Scientist: The target is a bacterial protein containing the N-terminal domain of the ATP synthase F1 delta/epsilon subunit. The site spans several strands and nearby loops, and the binder is a nanobody.

Target: MRVSVISAERSVFDGEAESVVAPAYDGLVGILPRHAPFMTLLGEGIVRIRKSGTGEVTTRLEVKGGFLQVASNVVRIVARSARPADA

Starting nanobody: EVQLVESGGGLVQAGGSLRLSCAASGFTYDLYIVGWYRQAPGKQRVVVASIDSFGTTRYSNSVKGRFTISRDNAKNTVYLQMNSLKPEDTAVYYCAKHVLRRRGDSLRFKDYWGQGTQVTVSS

Computed backbone of the complex, before any changes:
């Protein structure tokens, strides 16, 4: 599953992942490969990206607002702000 | 290039119902979310319901089970059916359309807002 995170029109993350958990405005949303298409507005919280094949490597990004789209096995996050988060 | 006009607000007694409409005109985008937001006096504007271009609906916990968002594509209009209204639902309600467009190597996020409609729920 390809994951792209953009903030301020700059790429913050782009890579393959086995899962993504994101803070939608109505709660956490989990995305696995081949998820059905959907879109949501983001609230504030931590985007957690788990890379394929390792299980222990997690990229964590603090986001405040934005937009999440899932289509064609690609997760696209356009955050109004995003930065690396502490473990 | 997109205009949104809300209607259907007004005064209603607690327990009552209202249906808000958000009529859109102008350019049509393939990938978008329409959200209903509300802003109570002295508070921040918050999203309470959304429907995306795929038809998926989402609701905040404060309105889940009471409000229903729907879309009529023939009329280019999004509705918010508000049932079992409470005084704490009193706010100015805004519809917004959030679009995602690719521009070169980046994605652009563009927002369009209506002017808002007042909803007042009396006890």
């Amino acid at each position: 599953m390809r994951v792209s995170v953009i903030s301020a029109e700059r790429s913050v993350f782009d890579g393959e992942a086995e899962s993504v958990v994101a803070p939608a405005y109505d709660g956490l949303v989990g995305i696995l490969p081949r998820h059905a298409p959907f879109m949501t507005l983001l609230g504030e919280g931590i985007v957690r990206i788990r890379k394929s094949g390792t299980g222990e490597v997690t990229t964590r990004l603090e986001v405040k607002g934005g937009f999440l789209q899932v289509a064609s096995n690609v997760v696209r996050i356009v955050a109004r702000s995003a930065r690396p988060a502490d473990a | 290039e997109v205009q949104l006009v809300e209607s259907g607000g007004g005064l209603v007694q607690a327990g009552g119902s209202l249906r808000l409409s958000c009529a859109a005109s102008g350019f049509t985008y393939d990938l978008y979310i329409v959200g209903w937001y509300r802003q109570a006096p002295g508070k921040q504007r918050v999203v309470v319901a959304s429907i995306d271009s795929f038809g998926t609906t989402r609701y905040s916990n404060s309105v889940k089970g009471r409000f229903t968002i729907s879309r009529d594509n023939a009329k280019n209009t999004v509705y918010l059916q508000m049932n079992s209204l409470k005084p704490e639902d009193t706010a100015v309600y805004y519809c917004a359309k959030h679009v995602l467009r690719r521009r070169g190597d980046s994605l652009r996020f563009k927002d369009y807002w209506g002017q808002g409609t007042q909803v007042t729920v009396s006890s």

Colleague: All the structures and binding outcomes here are computed, and none is measured. Numbering runs sequentially along each chain, without an antibody scheme. Substitutions are always in the binder, and the residues they contact are the target's.

Scientist: What do R58M, Y59F and F109K do? In CDR2, Arg58 contacts target Tyr25 and Thr40 and forms a salt bridge with Asp26, while Tyr59 grazes that loop. In CDR3, Phe109 lies against Phe67, Val78 and Arg80.

Colleague: Predicted affinity is much lower, and no reliable complex emerges. Losing the salt bridge while putting lysine near target Arg80 may explain it.

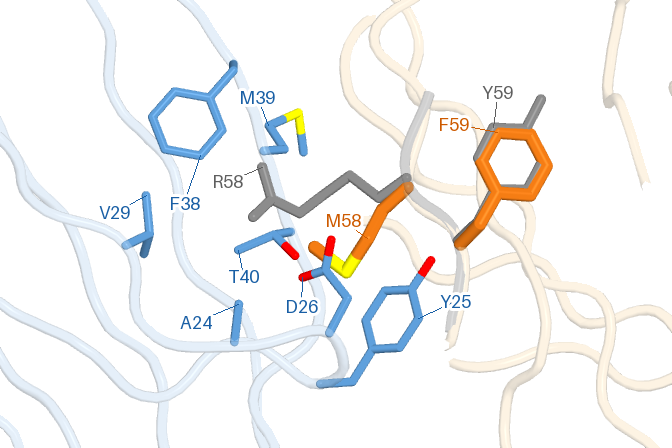
R58M and Y59F are overlaid on the earlier pose near target Tyr25 and Asp26, with old side chains gray, new ones orange and target residues blue. Only one of the repeated predictions is pictured each time, with dashes for its possible hydrogen bonds; the discussion ignores those that don't recur across predictions.

Scientist: And L31Y, F54L and R58I? Leu31 in CDR1 touches target Met39, Phe54 in CDR2 covers Pro37 through Met39, and Arg58 pairs with Asp26.

Colleague: Again, predicted affinity is far lower than at the start. The placement is uncertain, but isoleucine cannot replace the charge pairing.

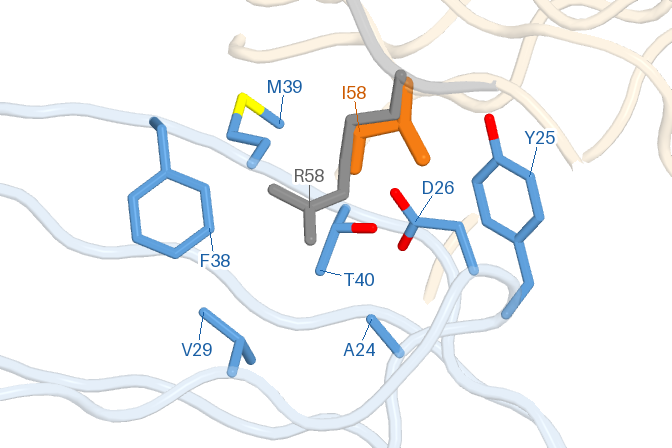
R58I is overlaid on the earlier pose beside target Tyr25, Asp26 and Thr40.

Scientist: What about S50W, R58L and H98M? Ser50 hydrogen-bonds to target Tyr25, Arg58 engages the same loop, and His98 in CDR3 touches Leu41.

Colleague: This design has much lower predicted affinity, with no dependable pose. Tryptophan may crowd a space suited to serine, and leucine lacks a charge for Asp26.

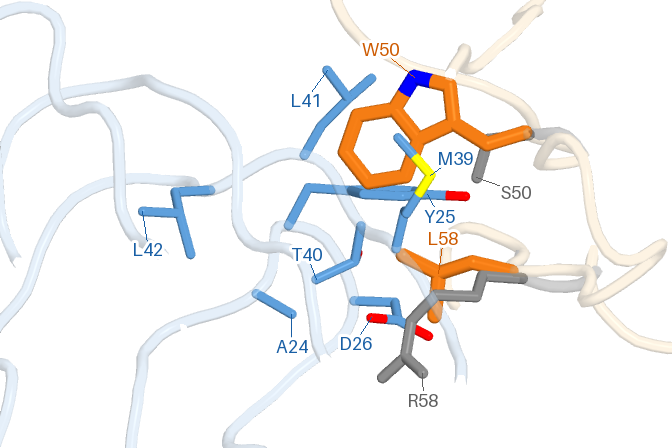
R58L and S50W are placed on the earlier pose near target Tyr25, Asp26 and Leu41.

Scientist: How do S53P, R58K and F109L fare? Ser53 grazes target Met39, Arg58 pairs with Asp26, and Phe109 covers Phe67, Val78 and Arg80.

Colleague: Predicted affinity is much higher, so this becomes the reference, the design we build on and compare against. Pro53 rests on Met39, Lys58 keeps arginine's contacts, and Leu109 adds Gly66. Binder His98 gains Phe67 and a hydrogen bond to Arg80, although Asp52 loses its bond to the Met39 backbone. The overall fit may be closer, but no single substitution can take credit.

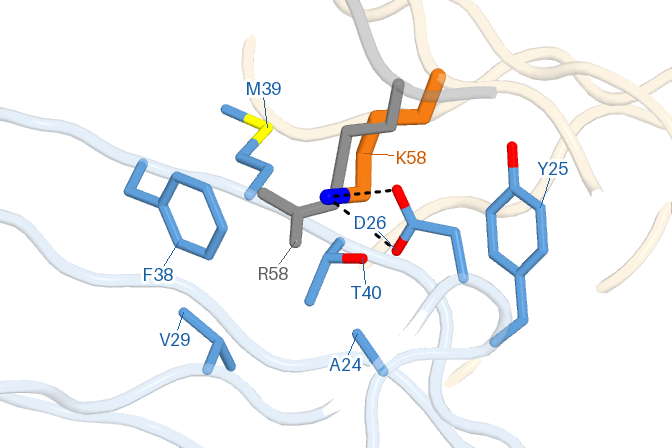
R58K is shown beside target Tyr25, Asp26 and Thr40.

Scientist: From there, what of R108G, L109F and D111E? Arg108 forms a salt bridge with target Glu9, Asp111 forms one with Arg80, and Leu109 sits by Gly66 and Phe67.

Colleague: They give far lower predicted affinity. Glu111 keeps its bridge, but Gly108 leaves Glu9 and Phe109 loses Gly66 and Arg80. Both losses could loosen CDR3.

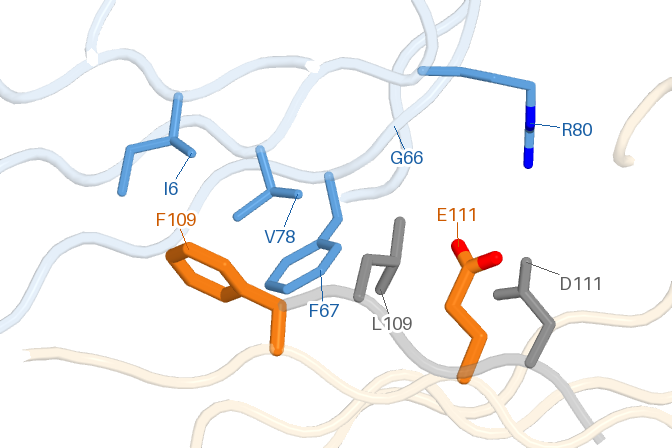
L109F and D111E appear near target Gly66, Phe67, Val78 and Arg80.

Scientist: Consider V34M, F54Y and S106T. Val34 has no lasting target contact, Phe54 touches Pro37 and Met39, and Ser106 in CDR3 skims Ile6 and Glu9.

Colleague: Predicted affinity is higher, making this the reference. Tyr54 adds Phe38, Thr106 hydrogen-bonds to the Glu9 backbone, and binder Asp52 regains its bond to Met39. These gains plausibly outweigh losses such as the His98 bond to target Arg80. Met34 still makes no steady contact.

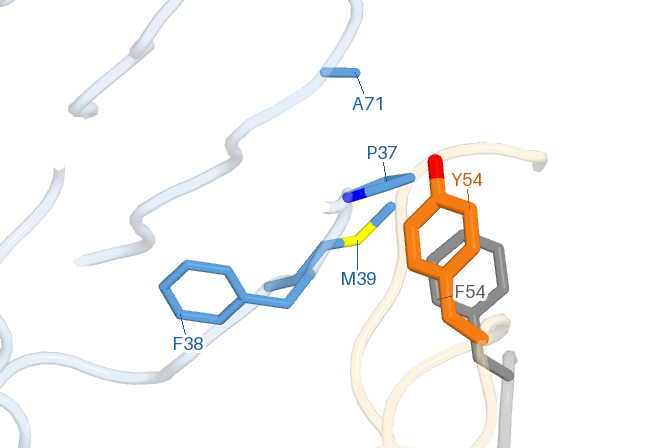
F54Y is shown against target Pro37, Phe38 and Met39.

Scientist: What happens with I33L, D52N and T106D? Ile33 in CDR1 spans target Met39, Thr40, Leu41 and Phe67. Asp52 and Thr106 bond to the backbones of Met39 and Glu9, respectively.

Colleague: Predicted affinity ends up much lower. Asn52 keeps its bond, but Leu33 misses Phe67 and Asp106 disengages, perhaps repelled by the similarly charged Glu9.

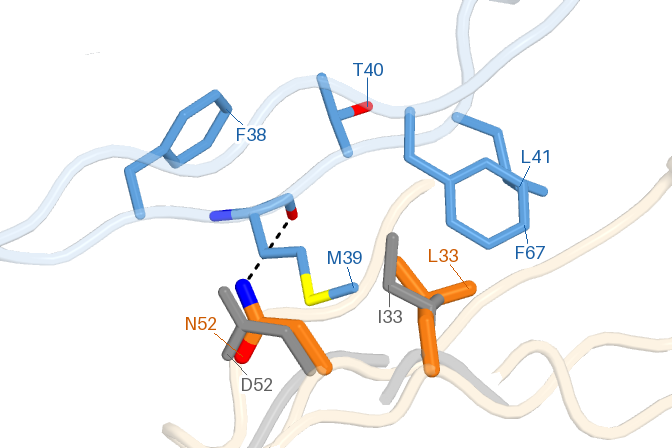
I33L and D52N appear beside target Met39, Leu41 and Phe67.

Scientist: And Y32M, T106F and L109V? Tyr32 brushes target Met39 and Phe67, Thr106 bonds to Glu9, and Leu109 contacts Gly66, Phe67 and Arg80.

Colleague: The result is far lower predicted affinity. Phe106 lies against Glu9 and Arg10 without the hydrogen bond. Val109 touches Phe67 and Val78 but seems too short to reach Gly66 and Arg80.

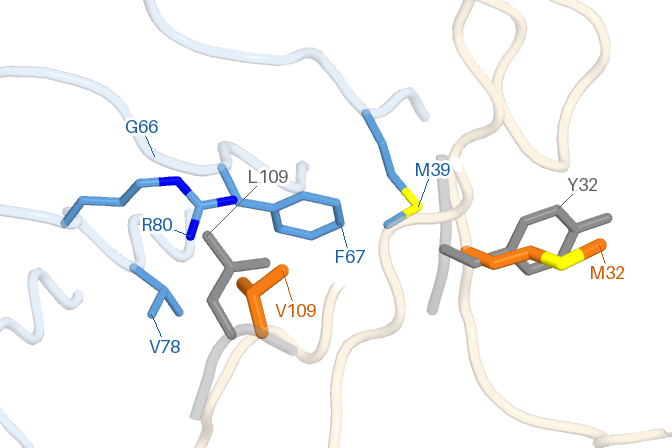
L109V and Y32M are shown with target Met39, Phe67, Val78 and Arg80.

Scientist: What about D30I, L31N and R101E? Asp30 skims target Met39, Leu31 now rests on Gln69, and Arg101 has no steady partner.

Colleague: This design has higher predicted affinity and becomes the reference. Asn31 touches Met39 and hydrogen-bonds to Gln69, a pairing that suits amide side chains. That may help, though Ile30 and Glu101 could contribute despite gaining no contacts.

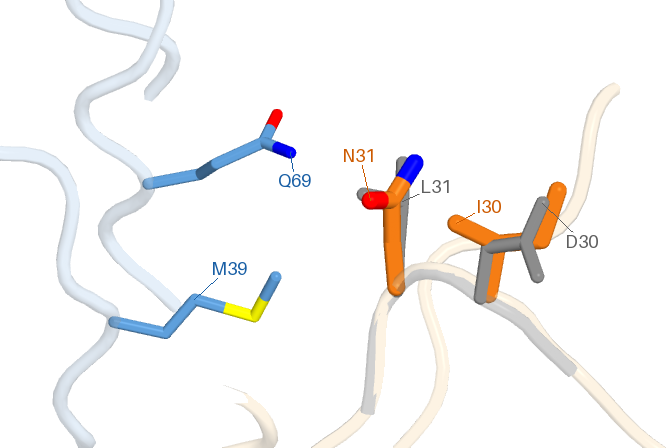
L31N and D30I appear near target Met39 and Gln69.

Scientist: How about L100F, L107F and L109Q? Leu100 touches target Phe67 and Val78, Leu107 touches Ile6 and Val78, and Leu109 meets Gly66, Phe67 and Arg80.

Colleague: Predicted affinity is much lower. Phe100 now meets Met39 and Phe67, Phe107 meets Phe67 and Arg76, and Gln109 only grazes its partners. The leucines probably fit this largely nonpolar surface better than rings or an amide.

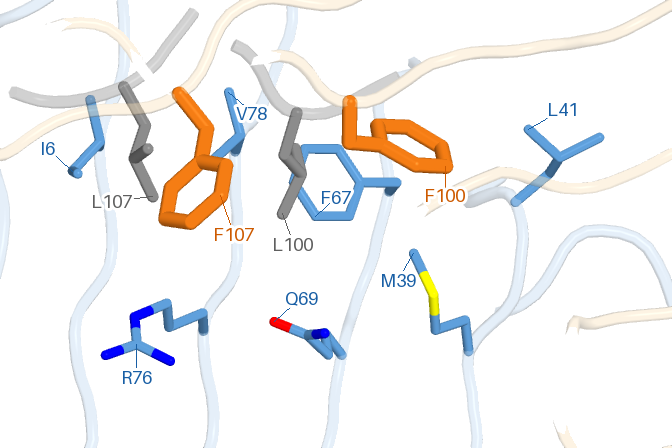
L100F and L107F are shown among target Ile6, Phe67, Arg76 and Val78.

Scientist: Take I33Y, Y59M and H98Q. Ile33 and His98 both contact target Leu41 and Phe67, while Tyr59 skims Tyr25 and Asp26.

Colleague: Together they leave predicted affinity far lower. No trustworthy pose results, so disturbed packing around Leu41 is only a guess.

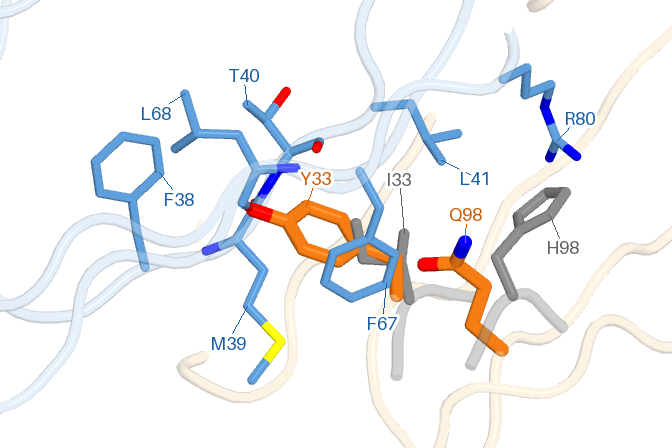
I33Y and H98Q are overlaid on the earlier pose near target Leu41 and Phe67.

Scientist: What do N31F, L100I and L109I do? Asn31 bonds to target Gln69, and both leucines lie against Phe67.

Colleague: Predicted affinity is much lower, although all three positions keep their packing partners. Phe31 cannot form the hydrogen bond, and isoleucine's branching may fit less well, but the contacts hardly explain so large a drop.

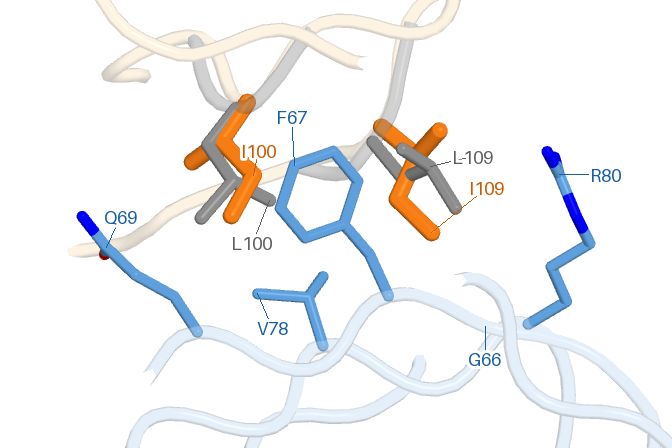
L109I and L100I appear beside target Gly66, Phe67 and Val78.

Scientist: And N31P, Y54F and K58V? Asn31 bonds to target Gln69, Tyr54 covers Pro37 and Phe38, and Lys58 pairs with Asp26.

Colleague: Here too, predicted affinity is far lower. Pro31 and Phe54 touch only Met39, Val58 keeps only Tyr25, and binder Asp52 loses Met39. Removing these polar links probably unsettles CDR2.

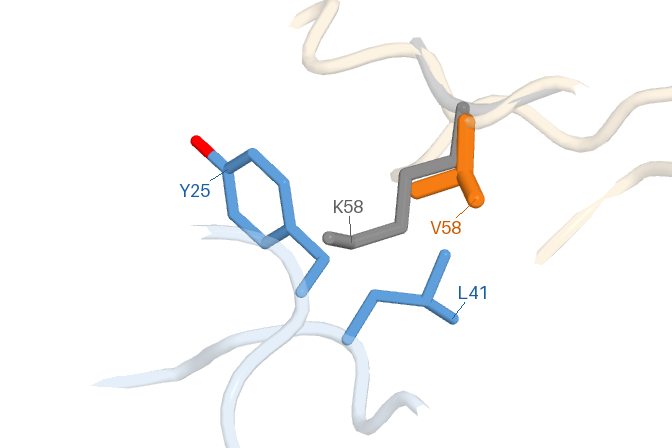
K58V is shown near target Tyr25 and Leu41, with the old binder overlaid on the new pose.

Scientist: What follows from N31R, Y32M and P53W? Asn31 bonds to target Gln69, Tyr32 skims Met39 and Phe67, and Pro53 rests on Met39.

Colleague: Predicted affinity is lower. Arg31 still bonds to Gln69 but approaches target Arg76, which may repel it. Trp53 scarcely reaches Met39, Met32 stays peripheral, and binder Thr106 loses its bond to Glu9.

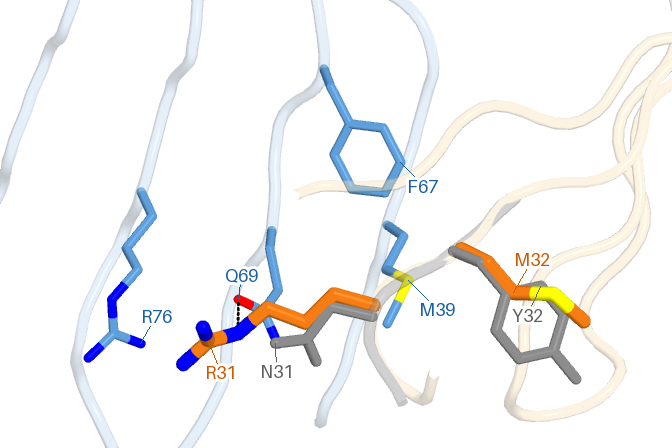
N31R and Y32M appear with target Met39, Gln69 and Arg76.

Scientist: How do D52N, K58M and T106D compare? Asp52 bonds to target Met39, Lys58 pairs with Asp26, and Thr106 bonds to Glu9.

Colleague: They give lower predicted affinity. Asn52 keeps its bond, and Met58 loses the salt bridge, though binder Lys64 picks up Asp26. Binder Asp106, Arg103 and Arg108 all lose interactions with Glu9, again suggesting that an acid is unwelcome there.

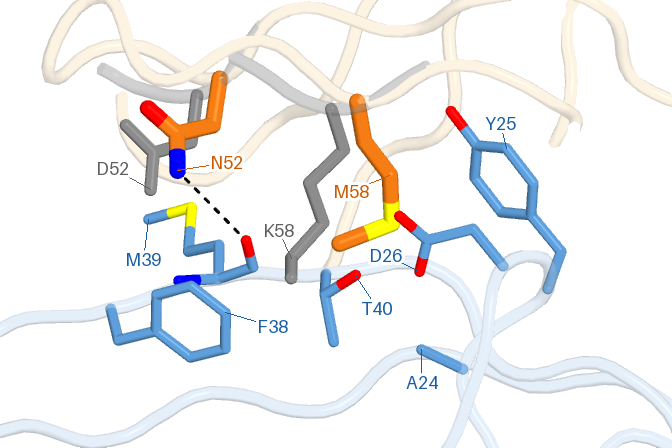
K58M and D52N are shown near target Tyr25, Asp26 and Met39.

Scientist: What about Y54L, L100E and L107G? Tyr54 covers target Pro37 and Phe38, while both leucines touch Val78.

Colleague: Predicted affinity is much lower, and the binder has no clear placement. Putting a charge on the nonpolar patch while deleting another side chain there is probably costly.

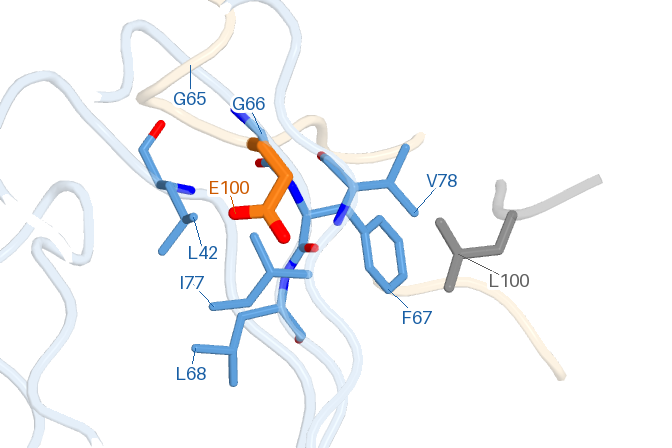
L100E is placed on the earlier pose beside target Phe67 and Val78.

Scientist: And K58R, R103D and T106D? Lys58 pairs with target Asp26, Arg103 forms a salt bridge with Glu9, and Thr106 bonds to the Glu9 backbone.

Colleague: This design has far lower predicted affinity. Arg58 keeps lysine's contacts, but Asp103 leaves Glu9 and Asp106 only brushes it. Repulsion seems likely, even though binder Arg108 gains a bridge to Glu9.

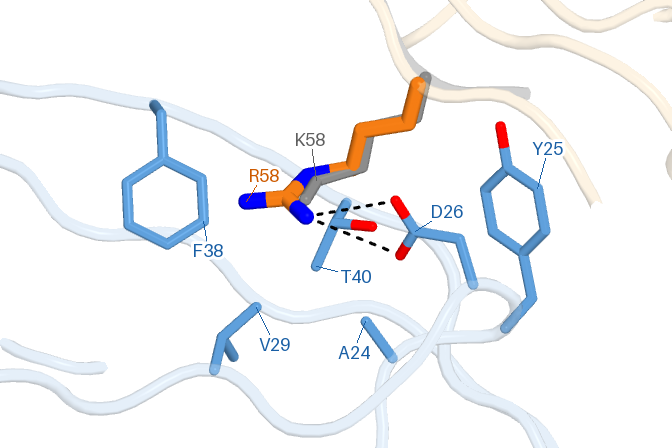
K58R appears beside target Tyr25, Asp26 and Thr40.

Scientist: Consider K58E, T106D and L109Y. Lys58 and Thr106 engage target Asp26 and Glu9, and Leu109 meets Gly66, Phe67 and Arg80.

Colleague: Predicted affinity comes out much lower, without a credible pose. In the reference arrangement, both new acids would face target acids, and tyrosine might be too bulky.

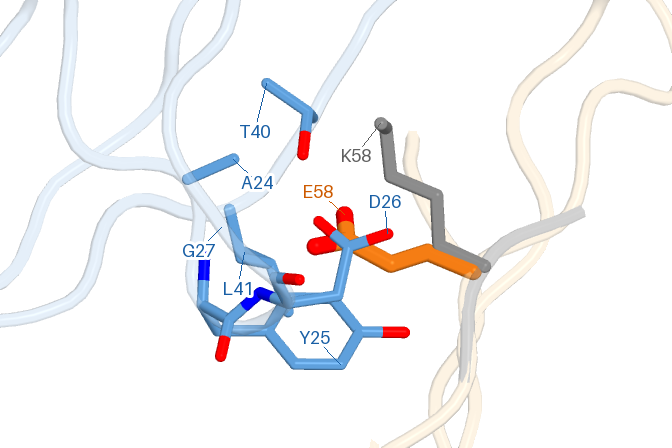
K58E is overlaid on the earlier pose near target Tyr25 and Asp26.

Scientist: What of I33Y, Y54W and L107H? Ile33 spans target Met39 through Leu41 and Phe67, Tyr54 covers Pro37 and Phe38, and Leu107 touches Ile6 and Val78.

Colleague: Predicted affinity is far lower. Tyr33 adds a hydrogen bond to the Leu41 backbone and Trp54 adds Met39, but His107 shifts to Arg76, and binder Asn31 loses Met39 and Gln69. The larger rings may gain contacts by displacing their neighbors.

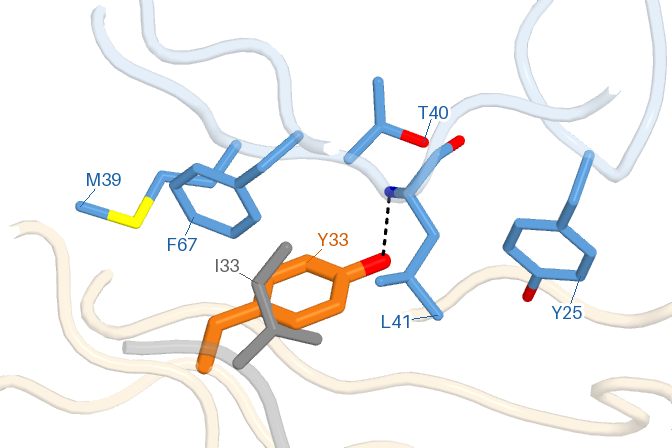
I33Y is shown against target Met39, Thr40, Leu41 and Phe67.

Scientist: Which design is best overall?

Colleague: It is the reference carrying D30I, L31N, V34M, S53P, F54Y, R58K, R101E, S106T and F109L. Its predicted affinity is much higher than the starting design's, and its interface is modelled with confidence.

Final nanobody: EVQLVESGGGLVQAGGSLRLSCAASGFTYINYIMGWYRQAPGKQRVVVASIDPYGTTKYSNSVKGRFTISRDNAKNTVYLQMNSLKPEDTAVYYCAKHVLERRGDTLRLKDYWGQGTQVTVSS

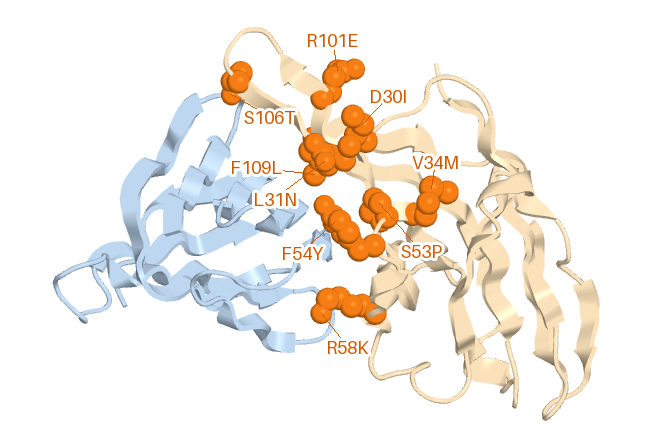
The whole final complex shows the target in pale blue and the binder in pale orange, with substituted side chains as orange spheres.

Scientist: So what does this target want from a binder?

Colleague: The predictions favor a nonpolar center of moderate bulk: binder Ile33 across target Met39, Leu41 and Phe67, and leucines at 100, 107 and 109 over the surface formed by Ile6, Gly66, Phe67 and Val78. Binder Pro53 and Tyr54 cover target Pro37 through Met39.

Around that center, they favor complementary charges, with a positive side chain at binder position 58 for Asp26, Arg103 for Glu9, and an acid at 111 for Arg80. Small polar side chains supply hydrogen bonds, from binder Asn31 to Gln69, Ser50 to Tyr25, and Asp52 and Thr106 to the target backbone.

They disfavor removing the positive charge at 58, placing acids near target Glu9, and swapping the central aliphatic residues for aromatic, polar or differently branched ones. Because the substitutions come in groups, each preference remains an inference.